The target is a Knr4/Smi1-like domain-containing protein.

Target sequence: MNVEDFKQLLDERKRSHPIWFELPSDRLASQTQILEAQQALGLQLPADYTWFLKECGGGYFALAMLYSLDSSSDFHLVQINRAHPAITGRHLLFSENGCGDFYGFRIENRHCLAPVEFFDHSCGQWQTSRYNGLLSFLAEVALSN

Starting binder design: MNKFPKRMFERYEELIDLLYEKYGGNEEFSKAYYEFEGEMESKDGIDEKELVKLAKKFLKDLSEFEQKEIELKK

Modelled complex:
């Protein structure tokens, strides 16, 4: 899914499901905050994630929650990843279901791979998912009825 | 295994409390809300994963109520 298709879906969901957006999102990330987060994490974030952080912010996002770069957020990307060293050796966490499970990107050569992986706390291992990128993950997990 | 915080459910609960404050006088909303509460209470010892699923289901089940509210305000 590309950014333009995602923007059309998002605009449609905001019109049809305004209550999903009643809580404010986290503040939009600046380019400086993205660069600082990449330095702190030692990696390059995916381009669709940096787009999302700048244009949507993160935190609550419809029916999902995504880590943001808002310094006041309980769901700060850098802080969350630093808090889970046992599972972030080869993965960047970007979302969770609030029940101990996480979604993340595999890291290779200081870059995130596009496919979304899932960490199931009950089995203690990362698994493949059906989502081939962040925007397809958001379309189904955050914006699907 | 590690204890897992209820942060995600607490955020959904915050949204649901806001909606109840705004729409709690509406019969269709209240019916859906009390069904949601009843499901939570009927599952004593329900884990956080199930609580999040119930909260998301409730928010999805309000879509028809929401469309009626939008249409009535036109």

No laboratory measurements lie behind what follows: the structures and the effects on binding are all computational predictions.

The starting design served as the first reference, and the first mutant carried F4Q, near the start of the binder's helix 1. It ranked level with the reference. Phe4 had no lasting contact with the target, and neither did Gln4. With no contact lost or gained, the unchanged ranking is unsurprising. The starting design remained the reference.

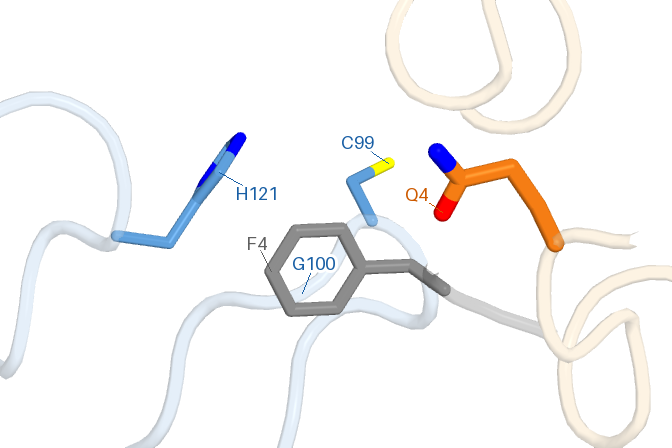
Close-up of F4Q, with the old side chain in gray, the new one in orange and the target's Cys99, Gly100 and His121 in blue. The close-ups each come from a single predicted structure, whose polar contacts are dashed; the text counts only contacts that most of the models share.

The next mutant combined K56M + E66L, both on helix 3 of the binder. Computed binding went down. In the reference, Lys56 only grazed the target's Leu63, whereas Glu66 packed against His17 and Ile19 and its side chain hydrogen-bonded to the backbone of Ile19. The mutant's pose was not predicted reliably, so its new contacts cannot be read. Leucine cannot replace the hydrogen bond of Glu66, which may have contributed, but the two mutations were not separated. The reference did not change.

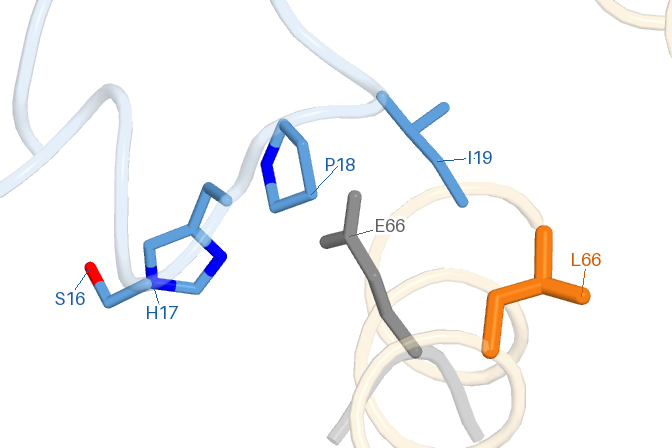
Close-up of E66L with the target's Ser16, His17, Pro18 and Ile19.

E66D kept the negative charge at position 66 but shortened the side chain. Predicted affinity was about the same. Asp66 still hydrogen-bonded to the backbone of the target's Ile19 and packed against Ile19, exchanging His17 for Pro18 as its other neighbor. Elsewhere, the binder's Arg7 lost its hydrogen bond to the backbone of Asp74. Keeping the acidic group probably preserved most of what Glu66 had offered. The starting design was retained.

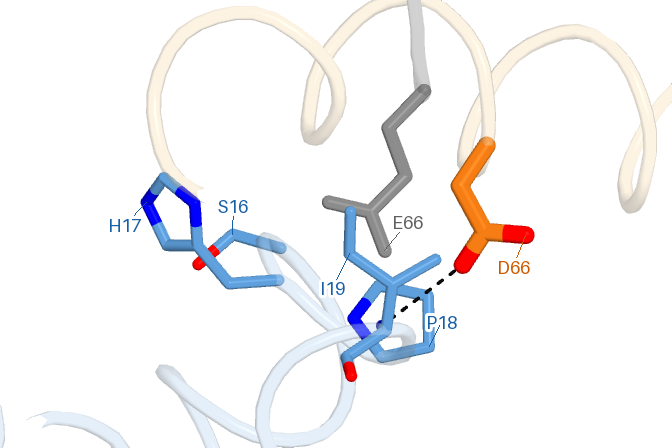
Close-up of E66D with the target's Ser16, His17, Pro18 and Ile19.

K49Y placed an aromatic residue on helix 3, and the mutant ranked higher. Lys49 had packed against the target's Cys99; Tyr49 packed against both Cys99 and Asn97. The binder's Tyr12 also gained a hydrogen bond to the backbone of Ala64, while Arg7 lost its bond to the backbone of Asp74. A likely reason for the gain is that the tyrosine ring offers a broader packing surface than the lysine chain. K49Y was carried forward in the new reference.

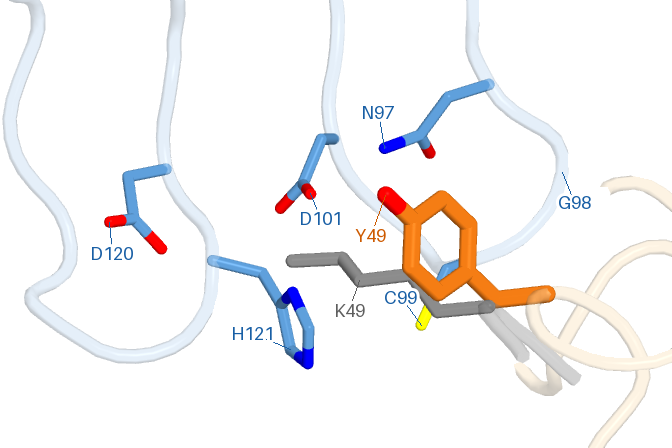
Close-up of K49Y with the target's Asn97, Gly98, Cys99, Asp101, Asp120 and His121.

L59M + E66M changed two helix 3 residues at once. Predicted affinity was far lower. Leu59 had packed against the target's Leu63. Glu66 had packed against His17 and Ile19, with side-chain hydrogen bonds to His17 and to the backbone of Ile19. No dependable pose emerged for the mutant, so the fate of these contacts is unknown. Methionine has no acidic group with which to replace Glu66, a plausible part of the loss, although L59M may share the blame. The K49Y design stayed as the reference.

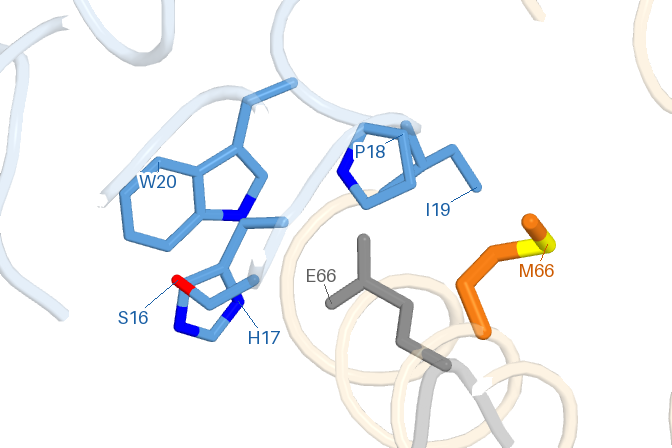
Close-up of E66M with the target's Ser16, His17, Pro18, Ile19 and Trp20.

K56R exchanged one positive side chain for another on helix 3, and computed binding went down. Arg56 kept the hydrogen bond that Lys56 had made to the backbone of the target's Leu63, and it packed against Leu63 as well. Phe4 also gained packing against Glu96. However, Tyr12 lost its hydrogen bond to the backbone of Ala64, and Tyr49 lost its packing against Asn97. The contacts at position 56 do not explain the drop; the losses elsewhere may. The reference was kept.

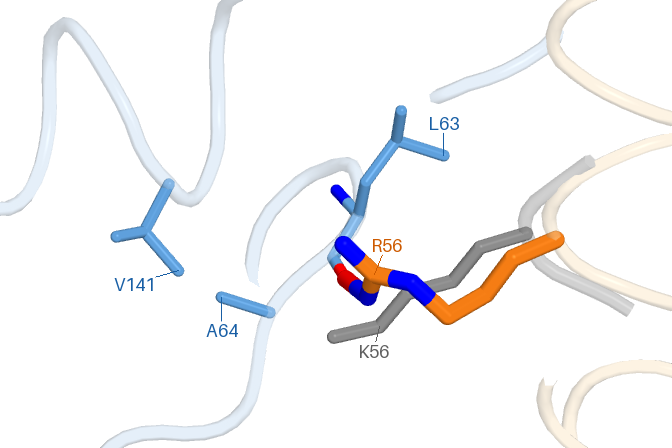
Close-up of K56R with the target's Leu63, Ala64 and Val141.

The mutant F65Q + E66P altered neighboring residues on helix 3 and ranked lower. Phe65 had packed against the target's Ile19, while Glu66 had made the contacts with His17 and Ile19 described above. The predicted pose was too uncertain to show what replaced them. Proline tends to disrupt helices, and glutamine is less hydrophobic than phenylalanine, so either mutation could have done harm. The reference stood.

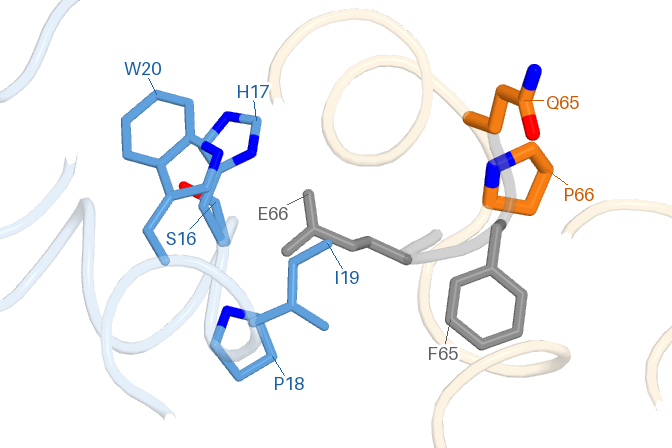
Close-up of E66P and F65Q, with the mutant laid onto the earlier design's pose, and the target's Ser16, His17, Pro18, Ile19 and Trp20.

K73N lay near the end of helix 3, and its ranking matched the reference. Neither Lys73 nor Asn73 held a lasting contact with the target. The position probably lies too far from the interface for this exchange to matter. The mutation was not carried forward.

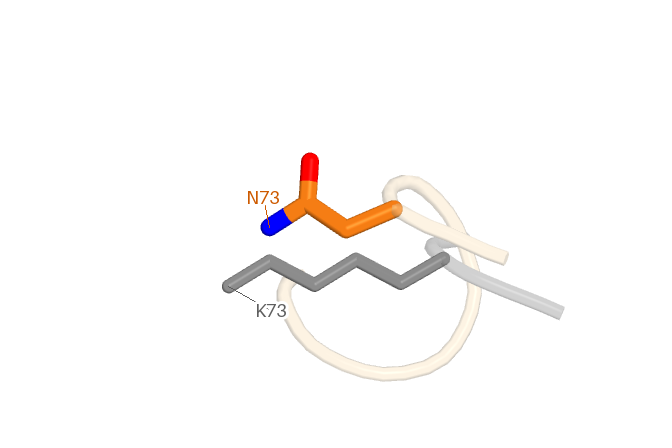
Close-up of K73N, where no target residue is close enough to be drawn.

K60Y introduced a second aromatic side chain on helix 3, and predicted affinity was lower. Lys60 had packed against the target's Leu63 and Asn145; Tyr60 kept only Asn145. Arg11 lost packing against Met65, Tyr12 its hydrogen bond to the backbone of Ala64, and Tyr49 its packing against Asn97. The bulkier, rigid ring seems to have fitted this spot less well than the flexible lysine. The reference remained the K49Y design.

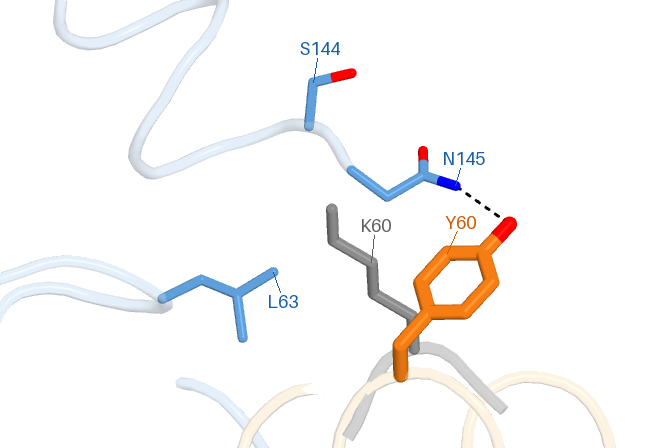
Close-up of K60Y with the target's Leu63, Ser144 and Asn145.

F4H + R11K changed two positions on helix 1, and the mutant ranked far higher. Phe4 had no lasting contact, but His4 packed against the target's Ile80 and Glu96 and hydrogen-bonded to Glu96. Arg11 had formed a salt bridge with Asp26 and packed against Met65 and Phe75; Lys11 kept only the packing against Met65. Met8 also lost contact with Gly98, and Leu18 with Glu22. A polar histidine beside an acidic glutamate is a plausible source of the gain, though the pair was not tested apart. Both mutations joined K49Y in the new reference.

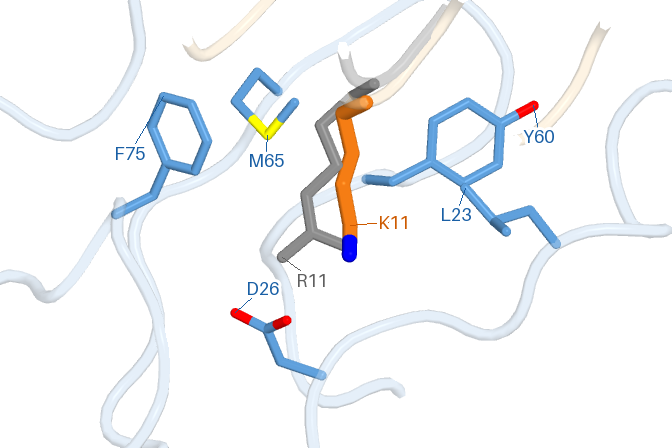
Close-up of R11K with the target's Leu23, Asp26, Tyr60, Met65 and Phe75.

P5S + R7I also fell on helix 1. Computed binding went up. Pro5 had packed against the target's Gly98, whereas the Ser5 side chain hydrogen-bonded to that residue's backbone. Arg7 had hydrogen-bonded to the backbone of Asp74 and packed against Asp74; Ile7 gave up the bond but packed against both Asp74 and Phe75. Nearby, Met8 gained Tyr60 and Gly98 but lost Asn97, Lys11 exchanged Met65 for Tyr60, and Tyr12 lost its hydrogen bond to the backbone of Leu63. Hydrophobic isoleucine suits the ring of Phe75, but the gain belongs to the pair. Both mutations were carried forward.

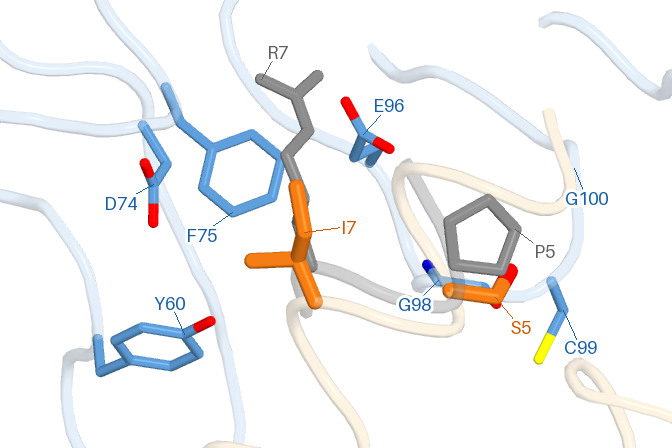
Close-up of R7I and P5S with the target's Tyr60, Asp74, Phe75, Glu96, Gly98, Cys99 and Gly100.

Y49I + S63G reduced two helix 3 side chains, and the mutant ranked lower. Tyr49 now packed against the target's Cys99, Gly100 and His121, but Ile49 reached only Cys99. Ser63 had hydrogen-bonded to Asn145; Gly63 merely brushed His17. The backbone hydrogen bond from Lys60 to Asn145 and the packing of Glu66 against Pro18 also disappeared. Losing the aromatic ring probably hurt, but S63G clouds the comparison. The reference was unchanged.

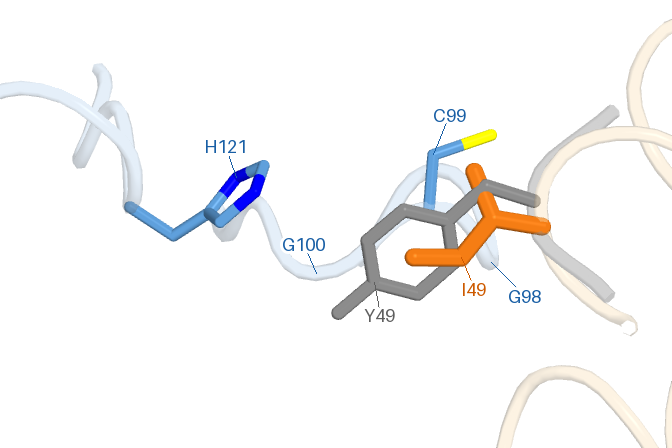
Close-up of Y49I with the target's Gly98, Cys99, Gly100 and His121.

L19E + F65P altered one residue on each of helices 1 and 3. Predicted affinity was lower. Both Leu19 and Glu19 packed against the target's Ile19, but Pro65 lost the contact Phe65 had made with that residue. The whole pose shifted: Lys3 gained a salt bridge with Asp74, and His4 gained a hydrogen bond to the backbone of Asp74 and packing against Ile80. Met8 lost Tyr60 and Phe75, and Tyr12 lost Leu23. A charged glutamate is a poor match for isoleucine, and proline may have strained the helix; the two effects cannot be separated. The reference was retained.

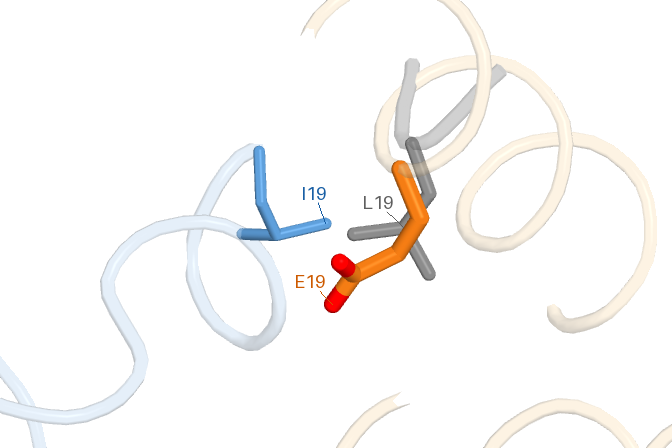
Close-up of L19E with the target's Ile19, the old binder laid onto the new pose.

I70V trimmed a hydrophobic side chain on helix 3 and left the ranking essentially unchanged. Ile70 and Val70 both packed against the target's Ser16, though Glu66 lost its contact with Pro18. The two side chains are similar in character, which probably accounts for the result. Ile70 was kept.

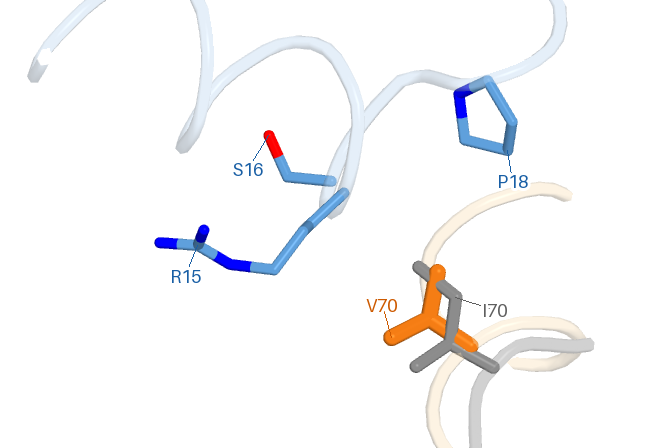
Close-up of I70V with the target's Arg15, Ser16 and Pro18.

H4G + Y49W paired a removed side chain on helix 1 with an enlarged one on helix 3. Computed binding went down sharply. His4 had packed against the target's Phe75 and Glu96 and hydrogen-bonded to Glu96; Gly4 only skimmed those residues. Trp49 kept Tyr49's contacts with Cys99, Gly100 and His121. Met8 exchanged Tyr60 for Asn97, Tyr12 lost Leu23, and Val52 lost Cys99. The missing histidine side chain is the more visible loss, but Y49W cannot be cleared. The reference stayed in place.

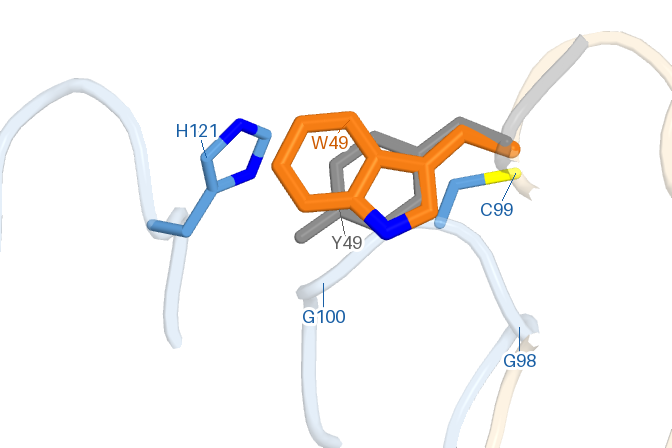
Close-up of Y49W with the target's Gly98, Cys99, Gly100 and His121.

H4V + M8V put valine at two helix 1 positions, and the mutant ranked far lower. Val4 packed against the target's Glu96 and Phe102, losing His4's packing against Phe75 and its hydrogen bond to Glu96. Met8 had packed against Tyr60, Met65, Phe75 and Gly98; Val8 exchanged Tyr60 for Glu96. Lys11 gained Met65, and Tyr12 gained Met65 and a hydrogen bond to the backbone of Leu63. Tyr12 lost Leu23, however, and Lys60 lost its backbone hydrogen bond to Asn145. Valine cannot hydrogen-bond to Glu96 through its side chain, a likely contributor, though M8V may have added to the loss. Neither mutation was adopted.

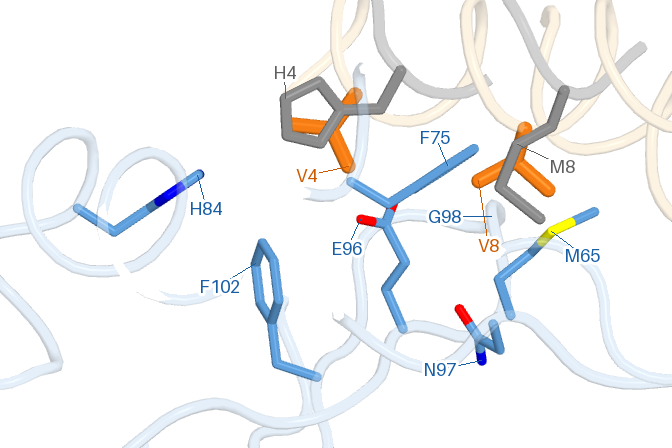
Close-up of M8V and H4V with the target's Met65, Phe75, His84, Glu96, Asn97, Gly98 and Phe102.

S63V replaced a small polar residue on helix 3 with a hydrophobic one, and predicted affinity held steady. Ser63's hydrogen bond to the target's Asn145 gave way to packing against Trp20 and Asn145. The pose shifted: Lys3 packed against Asp74 and formed a salt bridge with it, and His4 hydrogen-bonded to its backbone. Met8 lost Tyr60, and Tyr12 lost Leu23 and Tyr60. The gains and losses may have roughly cancelled out. Ser63 was kept.

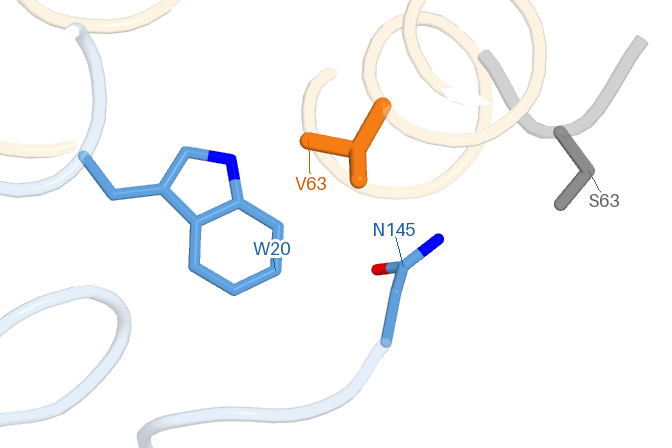
Close-up of S63V with the target's Trp20 and Asn145, the old binder laid onto the new pose.

E66D was then tried in the current reference, which differed from the starting design at positions 4, 5, 7, 11 and 49. This time the mutant ranked lower. Asp66 still packed against the target's His17, Pro18 and Ile19, but the hydrogen bonds Glu66 had made to His17 and the backbone of Ile19 were gone. Lys60 lost its backbone hydrogen bond to Asn145, and Leu62 its packing against Ile19. The shorter acid had kept the bond to Ile19 in the starting design but not here, which may explain the different result. Glu66 was retained.

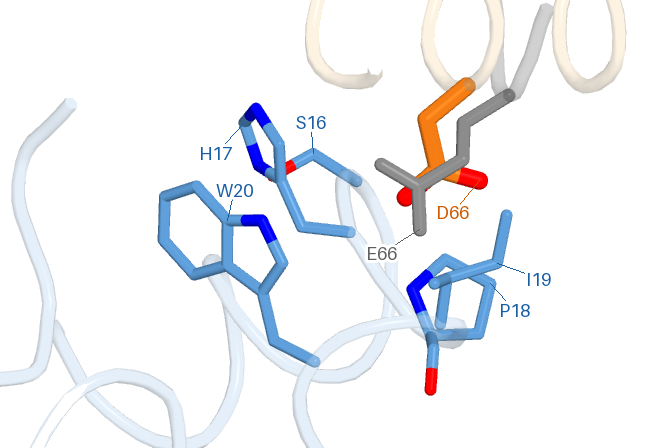
Close-up of E66D with the target's Ser16, His17, Pro18, Ile19 and Trp20.

Q67A shortened a polar side chain on helix 3, and computed binding went up. Gln67 had held no lasting contact in this reference, whereas Ala67 packed against the target's His17. Lys3 also gained packing and a salt bridge with Asp74, and His4 a hydrogen bond to the backbone of Asp74. Met8 lost Tyr60 and Phe75, and Tyr12 lost Leu23. The small alanine may allow a closer fit beside His17. The shifts on helix 1 are a weaker explanation, since similar ones accompanied S63V without a gain. Q67A was carried forward.

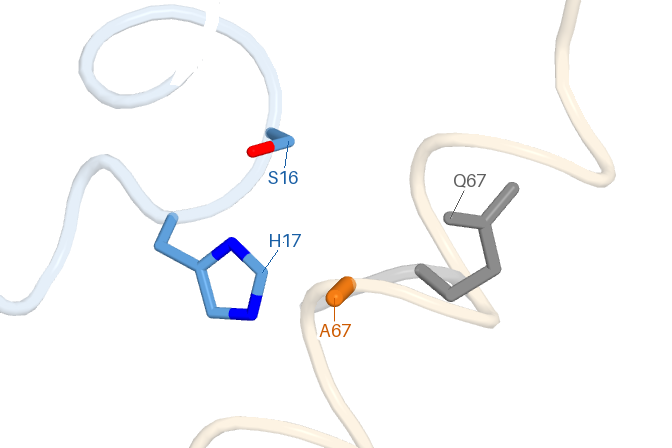
Close-up of Q67A with the target's Ser16 and His17.

The best design overall was therefore the one carrying F4H + P5S + R7I + R11K + K49Y + Q67A, with computed binding far above that of the starting design.

Final design: MNKHSKIMFEKYEELIDLLYEKYGGNEEFSKAYYEFEGEMESKDGIDEYELVKLAKKFLKDLSEFEAKEIELKK

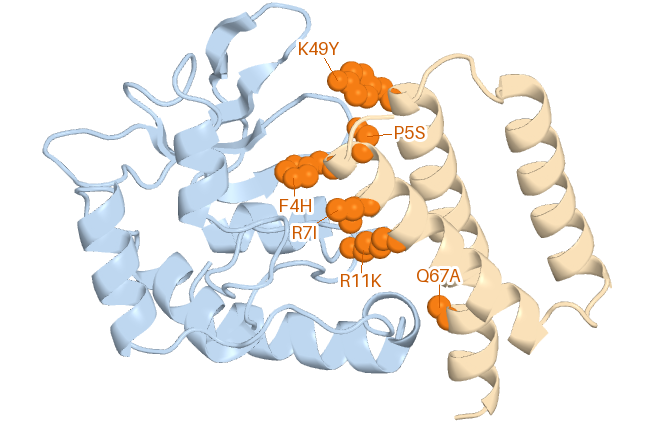
The whole final complex, with the target in pale blue, the binder in pale orange and the side chains that differ from the starting design shown as orange spheres.

The predictions favor a binder that grips this target with two helices. On helix 1, position 4 calls for a side chain that can hydrogen-bond to Glu96. Histidine did so, while glutamine made no lasting contact, and glycine and valine appeared only in mutants that ranked far lower. Serine at 5, beside Gly98, and isoleucine at 7, against Asp74 and Phe75, are favored as a pair. Lysine at 11 is supported only alongside His4. Met8 and Leu19 are best left as they are, though their replacements were tested only in company.

On helix 3, position 49 wants an aromatic side chain near Cys99, Gly100 and His121. Tyrosine outranked lysine there; isoleucine and tryptophan were tried only in pairs that ranked lower. Lysine is favored over arginine at 56 and over tyrosine at 60. Position 66 favors glutamate: aspartate matched it once and ranked lower once, and every mutant with leucine, methionine or proline there ranked lower, always with a second mutation present. The final model shows no contact from Glu66, so its role there is less certain. Alanine suits position 67, next to His17. Positions 63 and 70 tolerated valine, and position 73 tolerated asparagine.

What to avoid, on this evidence, is removing the polar group at position 4, giving up the acid at 66, or placing proline within helix 3 at 65 or 66. The cautions about proline rest entirely on paired mutations, so they are leads to test one at a time.